# Designing a minibinder for D-aminoacyl-tRNA deacylase

The target is D-aminoacyl-tRNA deacylase from Phycisphaerae.

Target sequence: MICIVQRVLEAHVSVGHEVVGRIGSGLVVLAAVQRRDTEADITWTAGKLTTLRIFPSADGQKNFDRDVKEIGGGILLVSNFTVAAATAKGRRPSLDNAADPAAGRVMFDKLLAAVAATGIPTATGRFGADMAVHLVNDGPVTMIVESPIRATAQET

Starting binder: MLTMREVLREVLGLDVPFTLEALTAEAKQEPNIAYDDNGNVSAAAFQFENGSIFAFFYDEDGEAYAFVRRADEDEPTSYKARLDDD

Predicted starting complex, target first:
Amino acid sequence: MICIVQRVLEAHVSVGHEVVGRIGSGLVVLAAVQRRDTEADITWTAGKLTTLRIFPSADGQKNFDRDVKEIGGGILLVSNFTVAAATAKGRRPSLDNAADPAAGRVMFDKLLAAVAATGIPTATGRFGADMAVHLVNDGPVTMIVESPIRATAQET
Amino acid sequence: MLTMREVLREVLGLDVPFTLEALTAEAKQEPNIAYDDNGNVSAAAFQFENGSIFAFFYDEDGEAYAFVRRADEDEPTSYKARLDDD
Repeated sequence: MICIVQRVLEAHVSVGHEVVGRIGSGLVVLAAVQRRDTEADITWTAGKLTTLRIFPSADGQKNFDRDVKEIGGGILLVSNFTVAAATAKGRRPSLDNAADPAAGRVMFDKLLAAVAATGIPTATGRFGADMAVHLVNDGPVTMIVESPIRATAQET
Repeated sequence: MLTMREVLREVLGLDVPFTLEALTAEAKQEPNIAYDDNGNVSAAAFQFENGSIFAFFYDEDGEAYAFVRRADEDEPTSYKARLDDD
């Protein structure tokens, strides 16, 4: 699974003229389910998003000291399959690595459930809709979060 | 395998049926609800007055899973659960 993670002062998602999800301070997550993704990729991603220390200390003296829960922030999860695009060859992006829409929805719903279960205020867009994402990036701070390829699931 | 009702009762100490109506009525705030293309609930998350959290989703085969966190825990736990007939 691959996500673009942005630290925000505020964000919301609209479909047409309707706001379907909103947060204050926290993270916007543009999430792409890849064809290779399993439940382990989703579990790992939920853990990373909720524990990633990219917020400053309370006194502002340390950079990247606190996670989103520690600041009382929210997470806005937005399905964005084009984040999985391969762009290295030619002028046309390849989407061969993106999951099919039905499988992508199931895995995205798992991510939403896993993140919300941590107690962090969680909002989402509308899967498969044309969405307008409004955000104020705080920094800017933008990170790529990609789940590792797991070759050794039986070792644990 | 526990049912969703048994997960709510035995893990979270909540005597609540596994229905959207009952879970919403028990919830501290408005739940997060996702829908599939047929308009059925595909995932939801509920936070309760006792500080516990119950979230669920369905896999591609329609099997139900819960992510739950007790009020005294820092990390959620995943359960595969059976659906009741009501």

Every structure and change in binding described here is a computational prediction, not an experimental observation.

## The binder's strands and loops

With the starting binder as the parent sequence, I53H/F57M/Y58W is predicted to lower affinity. All three mutations lie in the binder's third strand. Neither design can be placed reliably on the target, so contacts cannot explain the decline.

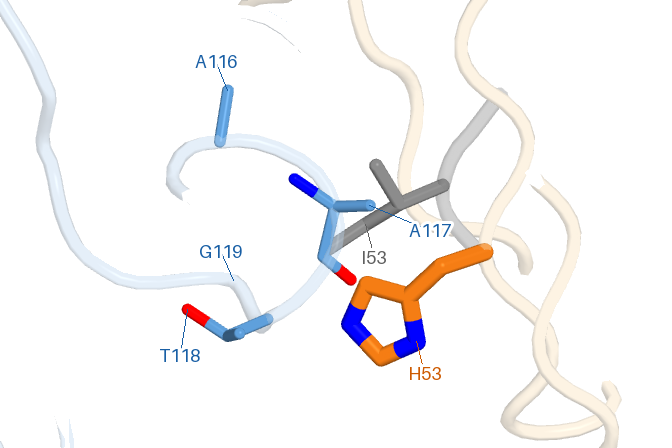
I53H beside target residues Ala116 to Gly119, with the old side chain gray, the new one orange and the target blue. Only one of the repeated predictions is pictured each time, with dashes for its possible hydrogen bonds; some don't hold up in repeat predictions, and the text doesn't count them.

Relative to the parent sequence, P76M is predicted to bind worse. A rigid loop proline gives way to a flexible methionine, but the binder's position remains uncertain and no contact accounts for the result.

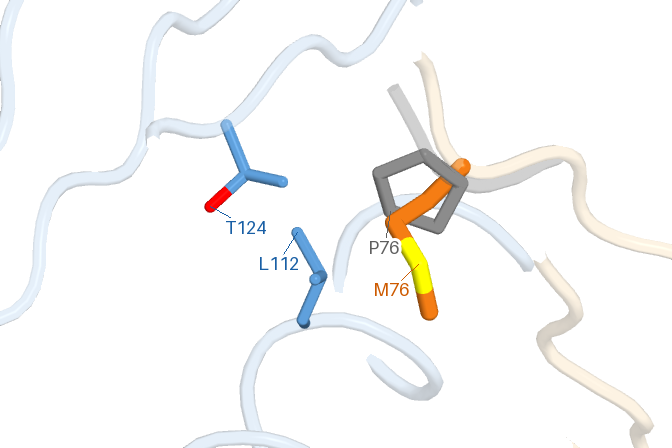
P76M near target Leu112 and Thr124, with the old binder laid onto the new pose.

The predicted affinity of the I53R candidate, set against the parent sequence, comes out behind. It puts a long, charged side chain in the third strand, again without a dependable binding geometry to interpret.

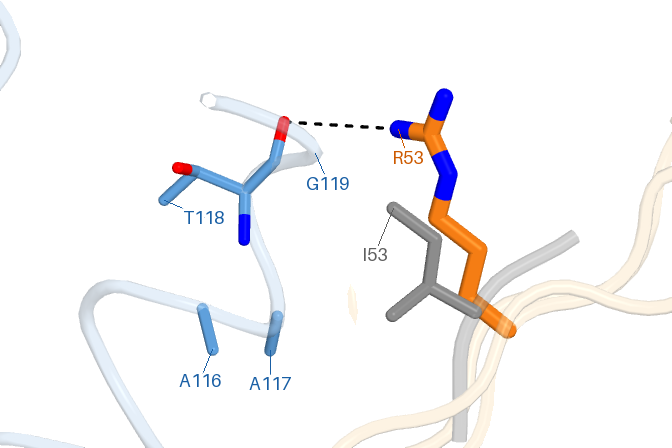
I53R beside target Ala116, Ala117, Thr118 and Gly119.

With N32T in place, predicted binding rises sharply, and this candidate becomes the parent sequence. The binder now has a well-defined position: Thr32, in its first strand, rests against target Leu112 and Thr122 and hydrogen-bonds to the Thr122 backbone. Threonine favors strands more than asparagine does and offers a methyl group beside its hydroxyl, which plausibly suits this partly nonpolar site.

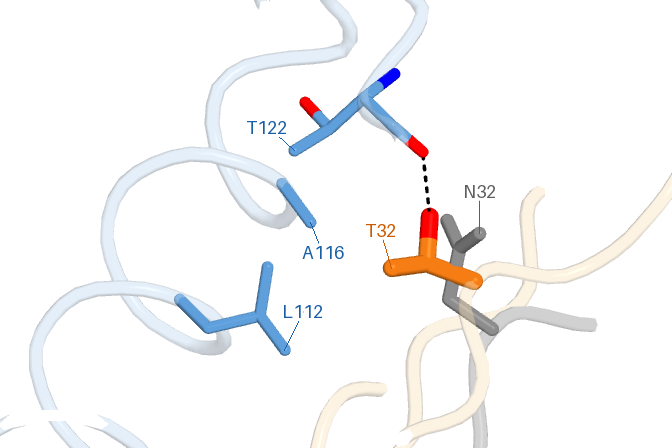
N32T with target Leu112, Ala116 and Thr122.

## The face along the target helix

Making F57W/E60R/R69V in the binder greatly weakens predicted binding. Trp57 keeps the phenylalanine's contacts with target Asp109, Lys110 and Ala113. Loop residue Arg60 gains a salt bridge to target Asp100 but leaves Val106. In the fourth strand, Val69 touches target Ala117 but cannot make the arginine's hydrogen bond to the Thr118 backbone, and binder Pro76 loses Ala117. These losses may outweigh the salt bridge, though no mutation is tested alone.

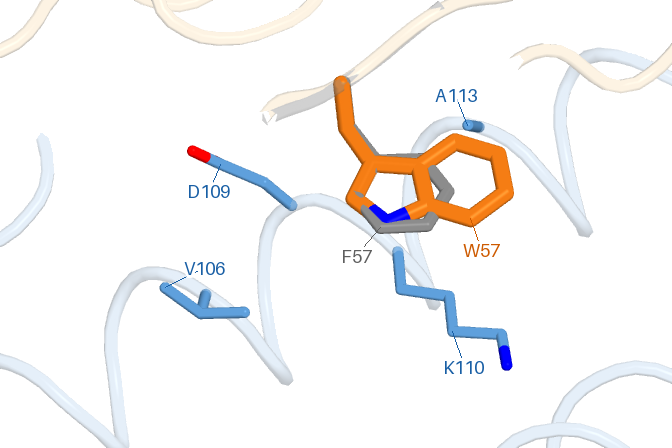
F57W with target Val106, Asp109, Lys110 and Ala113.

Against the parent sequence, I53T/F57Y/E60L raises predicted affinity, and all three mutations are carried forward. Thr53 and Tyr57 keep their predecessors' target partners, while Leu60 adds Ala102 to the Ala103 and Val106 that glutamate touched. Leucine seems a natural match for that nonpolar patch. Binder Gln47 and Arg69 also gain hydrogen bonds to the backbones of target Gly119 and Ala117, respectively, so the credit cannot be assigned to one change.

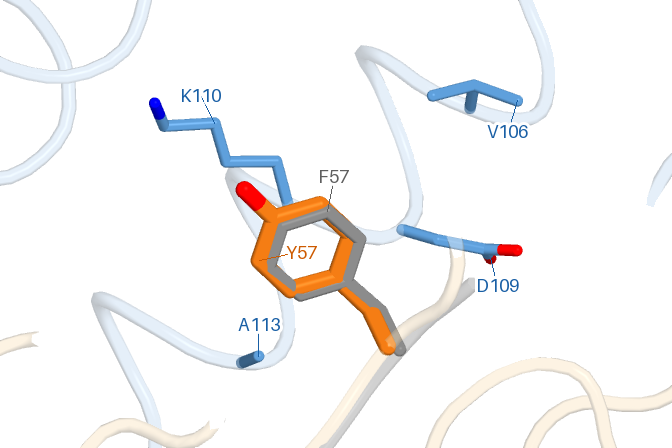
F57Y with target Val106, Asp109, Lys110 and Ala113.

Relative to the parent sequence, Q29T/Q47R/Y79R is predicted to bind better, and it becomes the new parent. In the second strand, Arg47 keeps the hydrogen bond to the target's Gly119 backbone and extends its contact to Pro121, which binder Gln29 only grazed. Neither Thr29, in a loop, nor Arg79, in the fifth strand, touches the target consistently. Arginine's longer reach at 47 is a plausible explanation, but it is not isolated.

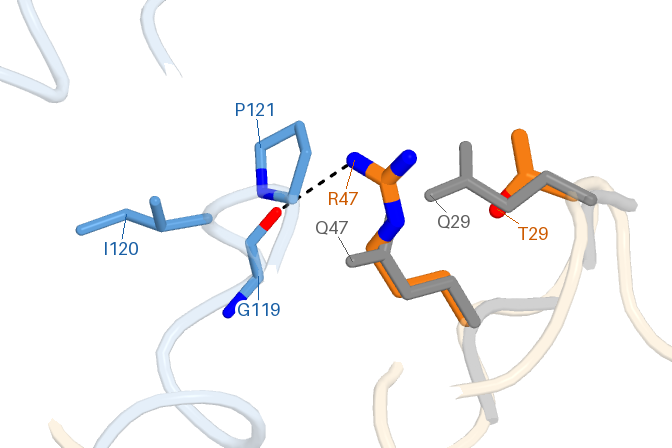
Q47R and Q29T near target Gly119, Ile120 and Pro121.

The predicted affinity of T32V/A45L/Y57M comes out far behind that of the parent sequence, and the binder loses its defined position. Valine has threonine's shape without the hydroxyl, so it may forfeit the bond to target Thr122. Leu45 adds bulk where alanine brushed target Ala116, and Met57 removes the ring lying against Asp109 and Lys110. Any of these could contribute.

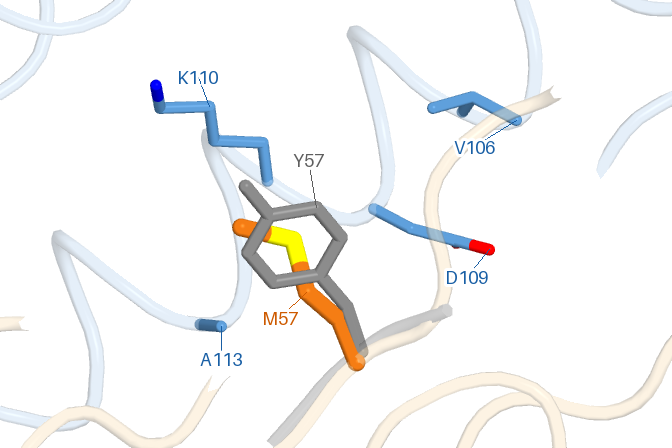
Y57M near target Val106, Asp109, Lys110 and Ala113, with the variant laid onto the earlier design's pose.

With A55N/Y57F/R69K in place, predicted binding falls steeply and the docking becomes uncertain. Binder Ala55 sits against target Ala113, where a larger, polar asparagine may not fit. Phe57 keeps a ring, but Lys69 lacks the guanidinium group with which arginine can bridge the backbones of target Ala117 and Thr118.

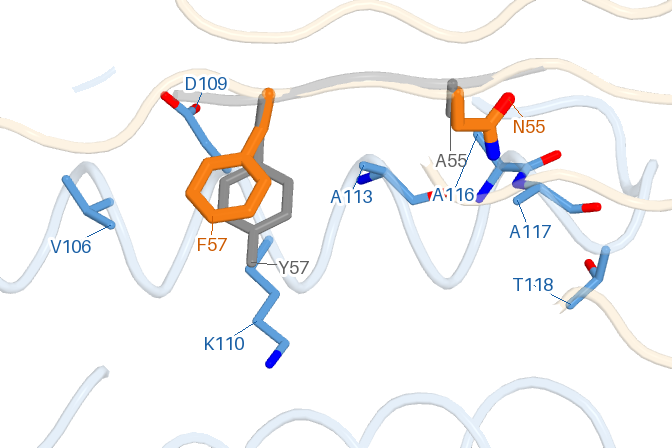
Y57F and A55N along target residues Val106 to Thr118, with the variant laid onto the earlier design's pose.

## The strand and loop contacts around the helix

Introducing T32N/D37V/Y57Q into the binder greatly weakens predicted binding, leaving no reliable placement. Position 32 reverts to the asparagine of the starting binder, Val37 removes the loop's charged partner for target Arg105, and Gln57 gives up the aromatic ring. The earlier effect of N32T alone suggests that the reversion matters.

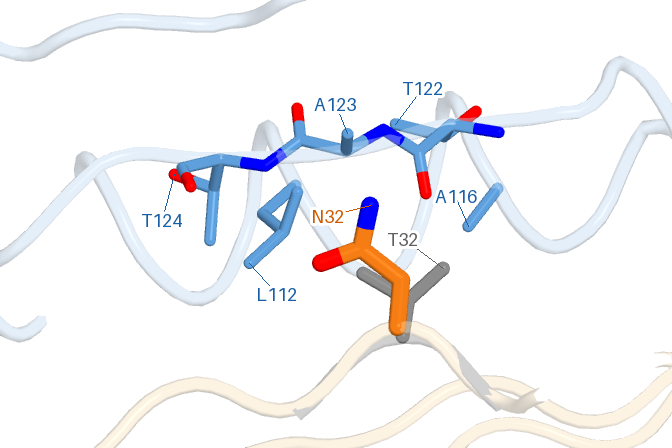
T32N near target Leu112, Ala116 and Thr122 to Thr124, with the variant laid onto the earlier design's pose.

With the parent sequence as the baseline, D36P/R47K/F67D lowers predicted affinity by a wide margin. Binder Phe67, in the fourth strand, covers target Lys110, Ala113, Ala114 and Ala117; aspartate only skims the alanines and brings a charge to a nonpolar surface. Lys47 loses the Gly119 hydrogen bond and the Pro121 contact.

Pro36 still touches target Arg105, but binder Tyr35 and Asp37 lose their bonds to it, with Asp37 instead meeting target Phe127 and Ala129. Binder Arg69 also loses its bond to Thr118. The damage is too widespread to pin on one mutation.

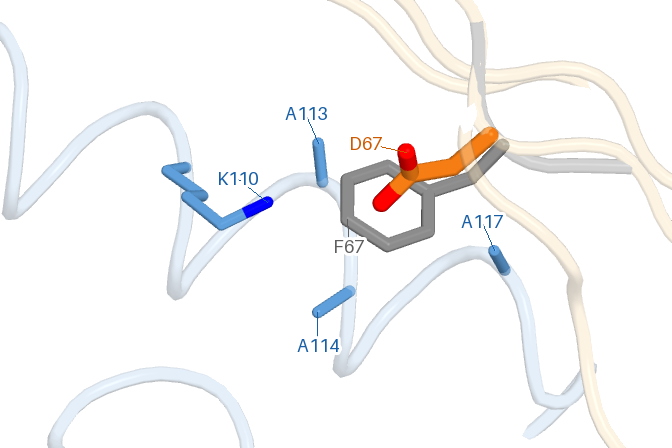
F67D with target Lys110, Ala113, Ala114 and Ala117.

Relative to the parent sequence, R47I is expected to bind about the same, and Arg47 stays. Isoleucine still touches target Gly119, but the hydrogen bond there and the Pro121 contact disappear, as does a bond from binder Thr53 to the Ala117 backbone. These interactions therefore seem dispensable, which cautions against crediting the earlier gain to arginine's reach.

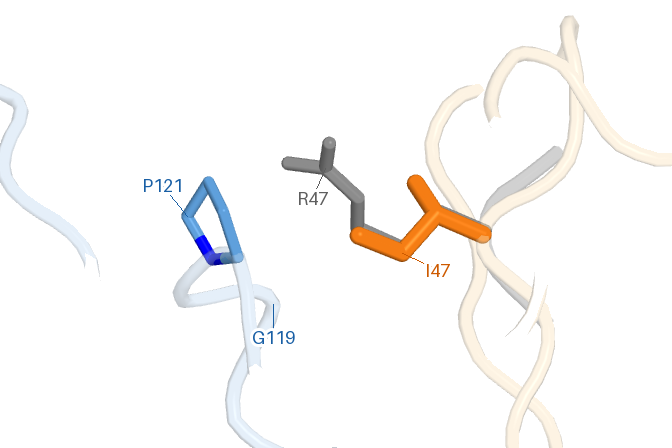
R47I with target Gly119 and Pro121.

The T53S/Y57H/R69Y candidate comes out behind the parent sequence in predicted affinity. Ser53 still touches target Ala117 without hydrogen-bonding to it, His57 adds Ala113 to the tyrosine's contacts, and binder Ala45 settles against Ala116. Tyr69 only brushes Ala117, Thr118 and the target's own Lys69. Losing the arginine's backbone bonds is a likely cost, since carbonyls at a helix end welcome positively charged donors.

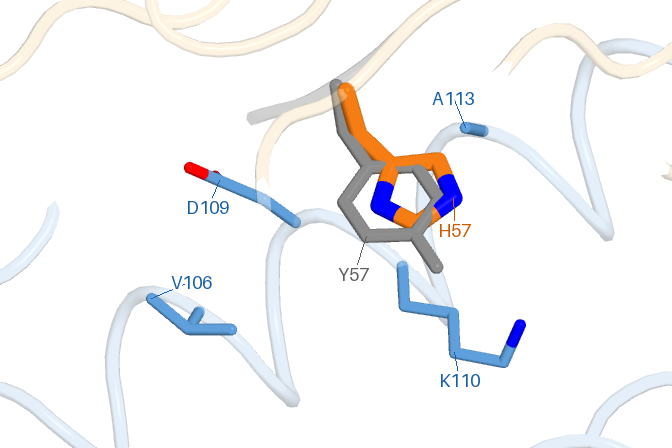
Y57H with target Val106, Asp109, Lys110 and Ala113.

With T32Y in place, predicted binding falls a long way. Tyrosine still touches target Leu112 and adds Ala116, but its hydrogen bond goes to the backbone of Ala113 instead of Thr122. This single mutation suggests that the site needs a short side chain bonding to the target strand, and that extra bulk is no substitute.

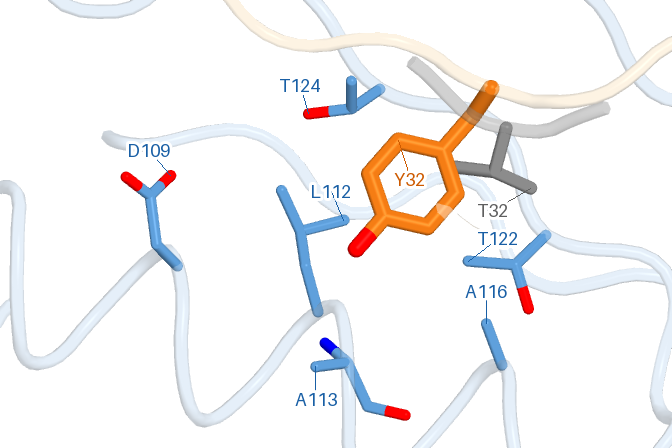
T32Y among target Asp109, Leu112, Ala113, Ala116, Thr122 and Thr124.

## The binder's central strands

Making Y58F in the binder leaves predicted binding about as it is, and the mutation is not kept. Either ring makes only glancing contact with target Val106, so the hydroxyl appears to matter little. Binder Ala45 gains contact with target Ala116, without evident benefit.

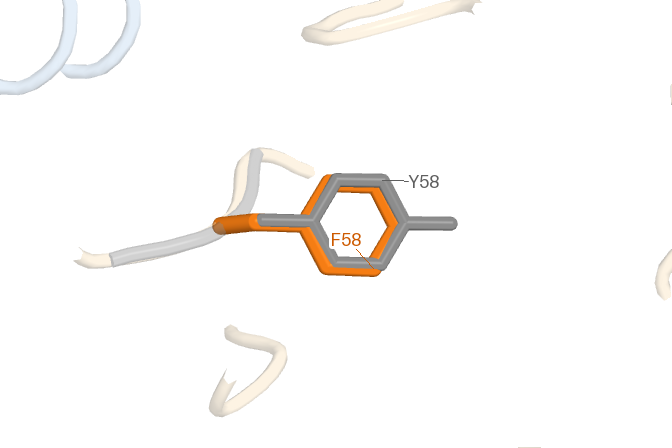
Y58F, with no target residue close enough to be drawn.

Against the parent sequence, D37E/A43E/R47A sharply lowers predicted affinity, and the binder no longer docks convincingly. Binder Ala43, in the second strand, lies against target Asp109, so glutamate there probably brings crowding and charge repulsion. Glu37 lengthens the side chain that pairs with target Arg105, and Ala47 cannot reach as far toward Gly119. Their shares of the loss are unresolved.

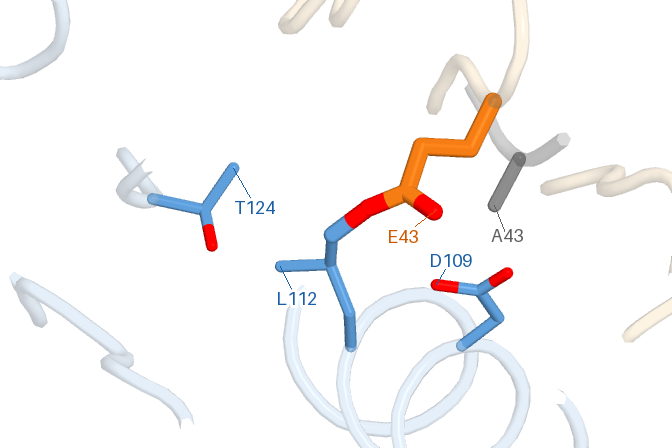
A43E with target Asp109, Leu112 and Thr124.

Relative to the parent sequence, Y57F is predicted to bind about the same, and Tyr57 stays. Both rings lie against target Asp109 and Lys110, so the hydroxyl seems unnecessary. This suggests that the gain from I53T/F57Y/E60L came mainly through positions 53 or 60, and the loss from A55N/Y57F/R69K through 55 or 69.

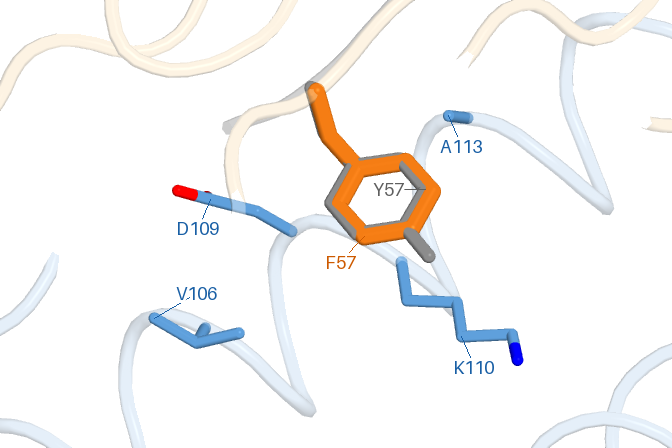
Y57F with target Val106, Asp109, Lys110 and Ala113.

## The whole interface

The best design carries Q29T/N32T/Q47R/I53T/F57Y/E60L/Y79R. It is predicted to bind far better than the starting binder, with a confidently modelled interface.

Final binder: MLTMREVLREVLGLDVPFTLEALTAEAKTEPTIAYDDNGNVSAAAFRFENGSTFAFYYDLDGEAYAFVRRADEDEPTSRKARLDDD

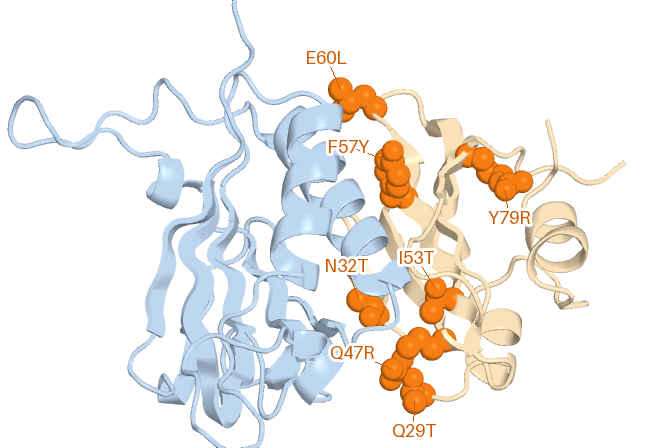
The final complex, with the target pale blue, the binder pale orange and side chains that differ from the start as orange spheres.

The predictions favor a binder that lays its sheet along the target helix running from Ala102 to Thr118. The clearest preference is for threonine at binder position 32, touching target Leu112 and bonding to the Thr122 backbone; asparagine and tyrosine each do far worse.

Along the helix, the favored binder has small residues at 43 and 55, facing target Asp109 and Ala113, and nonpolar Leu60 and Phe67 over the alanine-rich surface. Polar contacts flank these: binder Asp37 pairs with target Arg105, Ser42 bonds to Asp109, and Arg69 bonds to the backbones of Ala117 and Thr118, beside binder Thr53 and Pro76. These preferences rest on modelled contacts and combined mutations, so they are less certain. Position 47 accepts arginine or isoleucine, and 57 and 58 each accept tyrosine or phenylalanine.

The predictions argue against bulk at 32 and, more tentatively, against acidic residues at 43 or 67, a larger polar residue at 55, and replacing Asp37 or Arg69.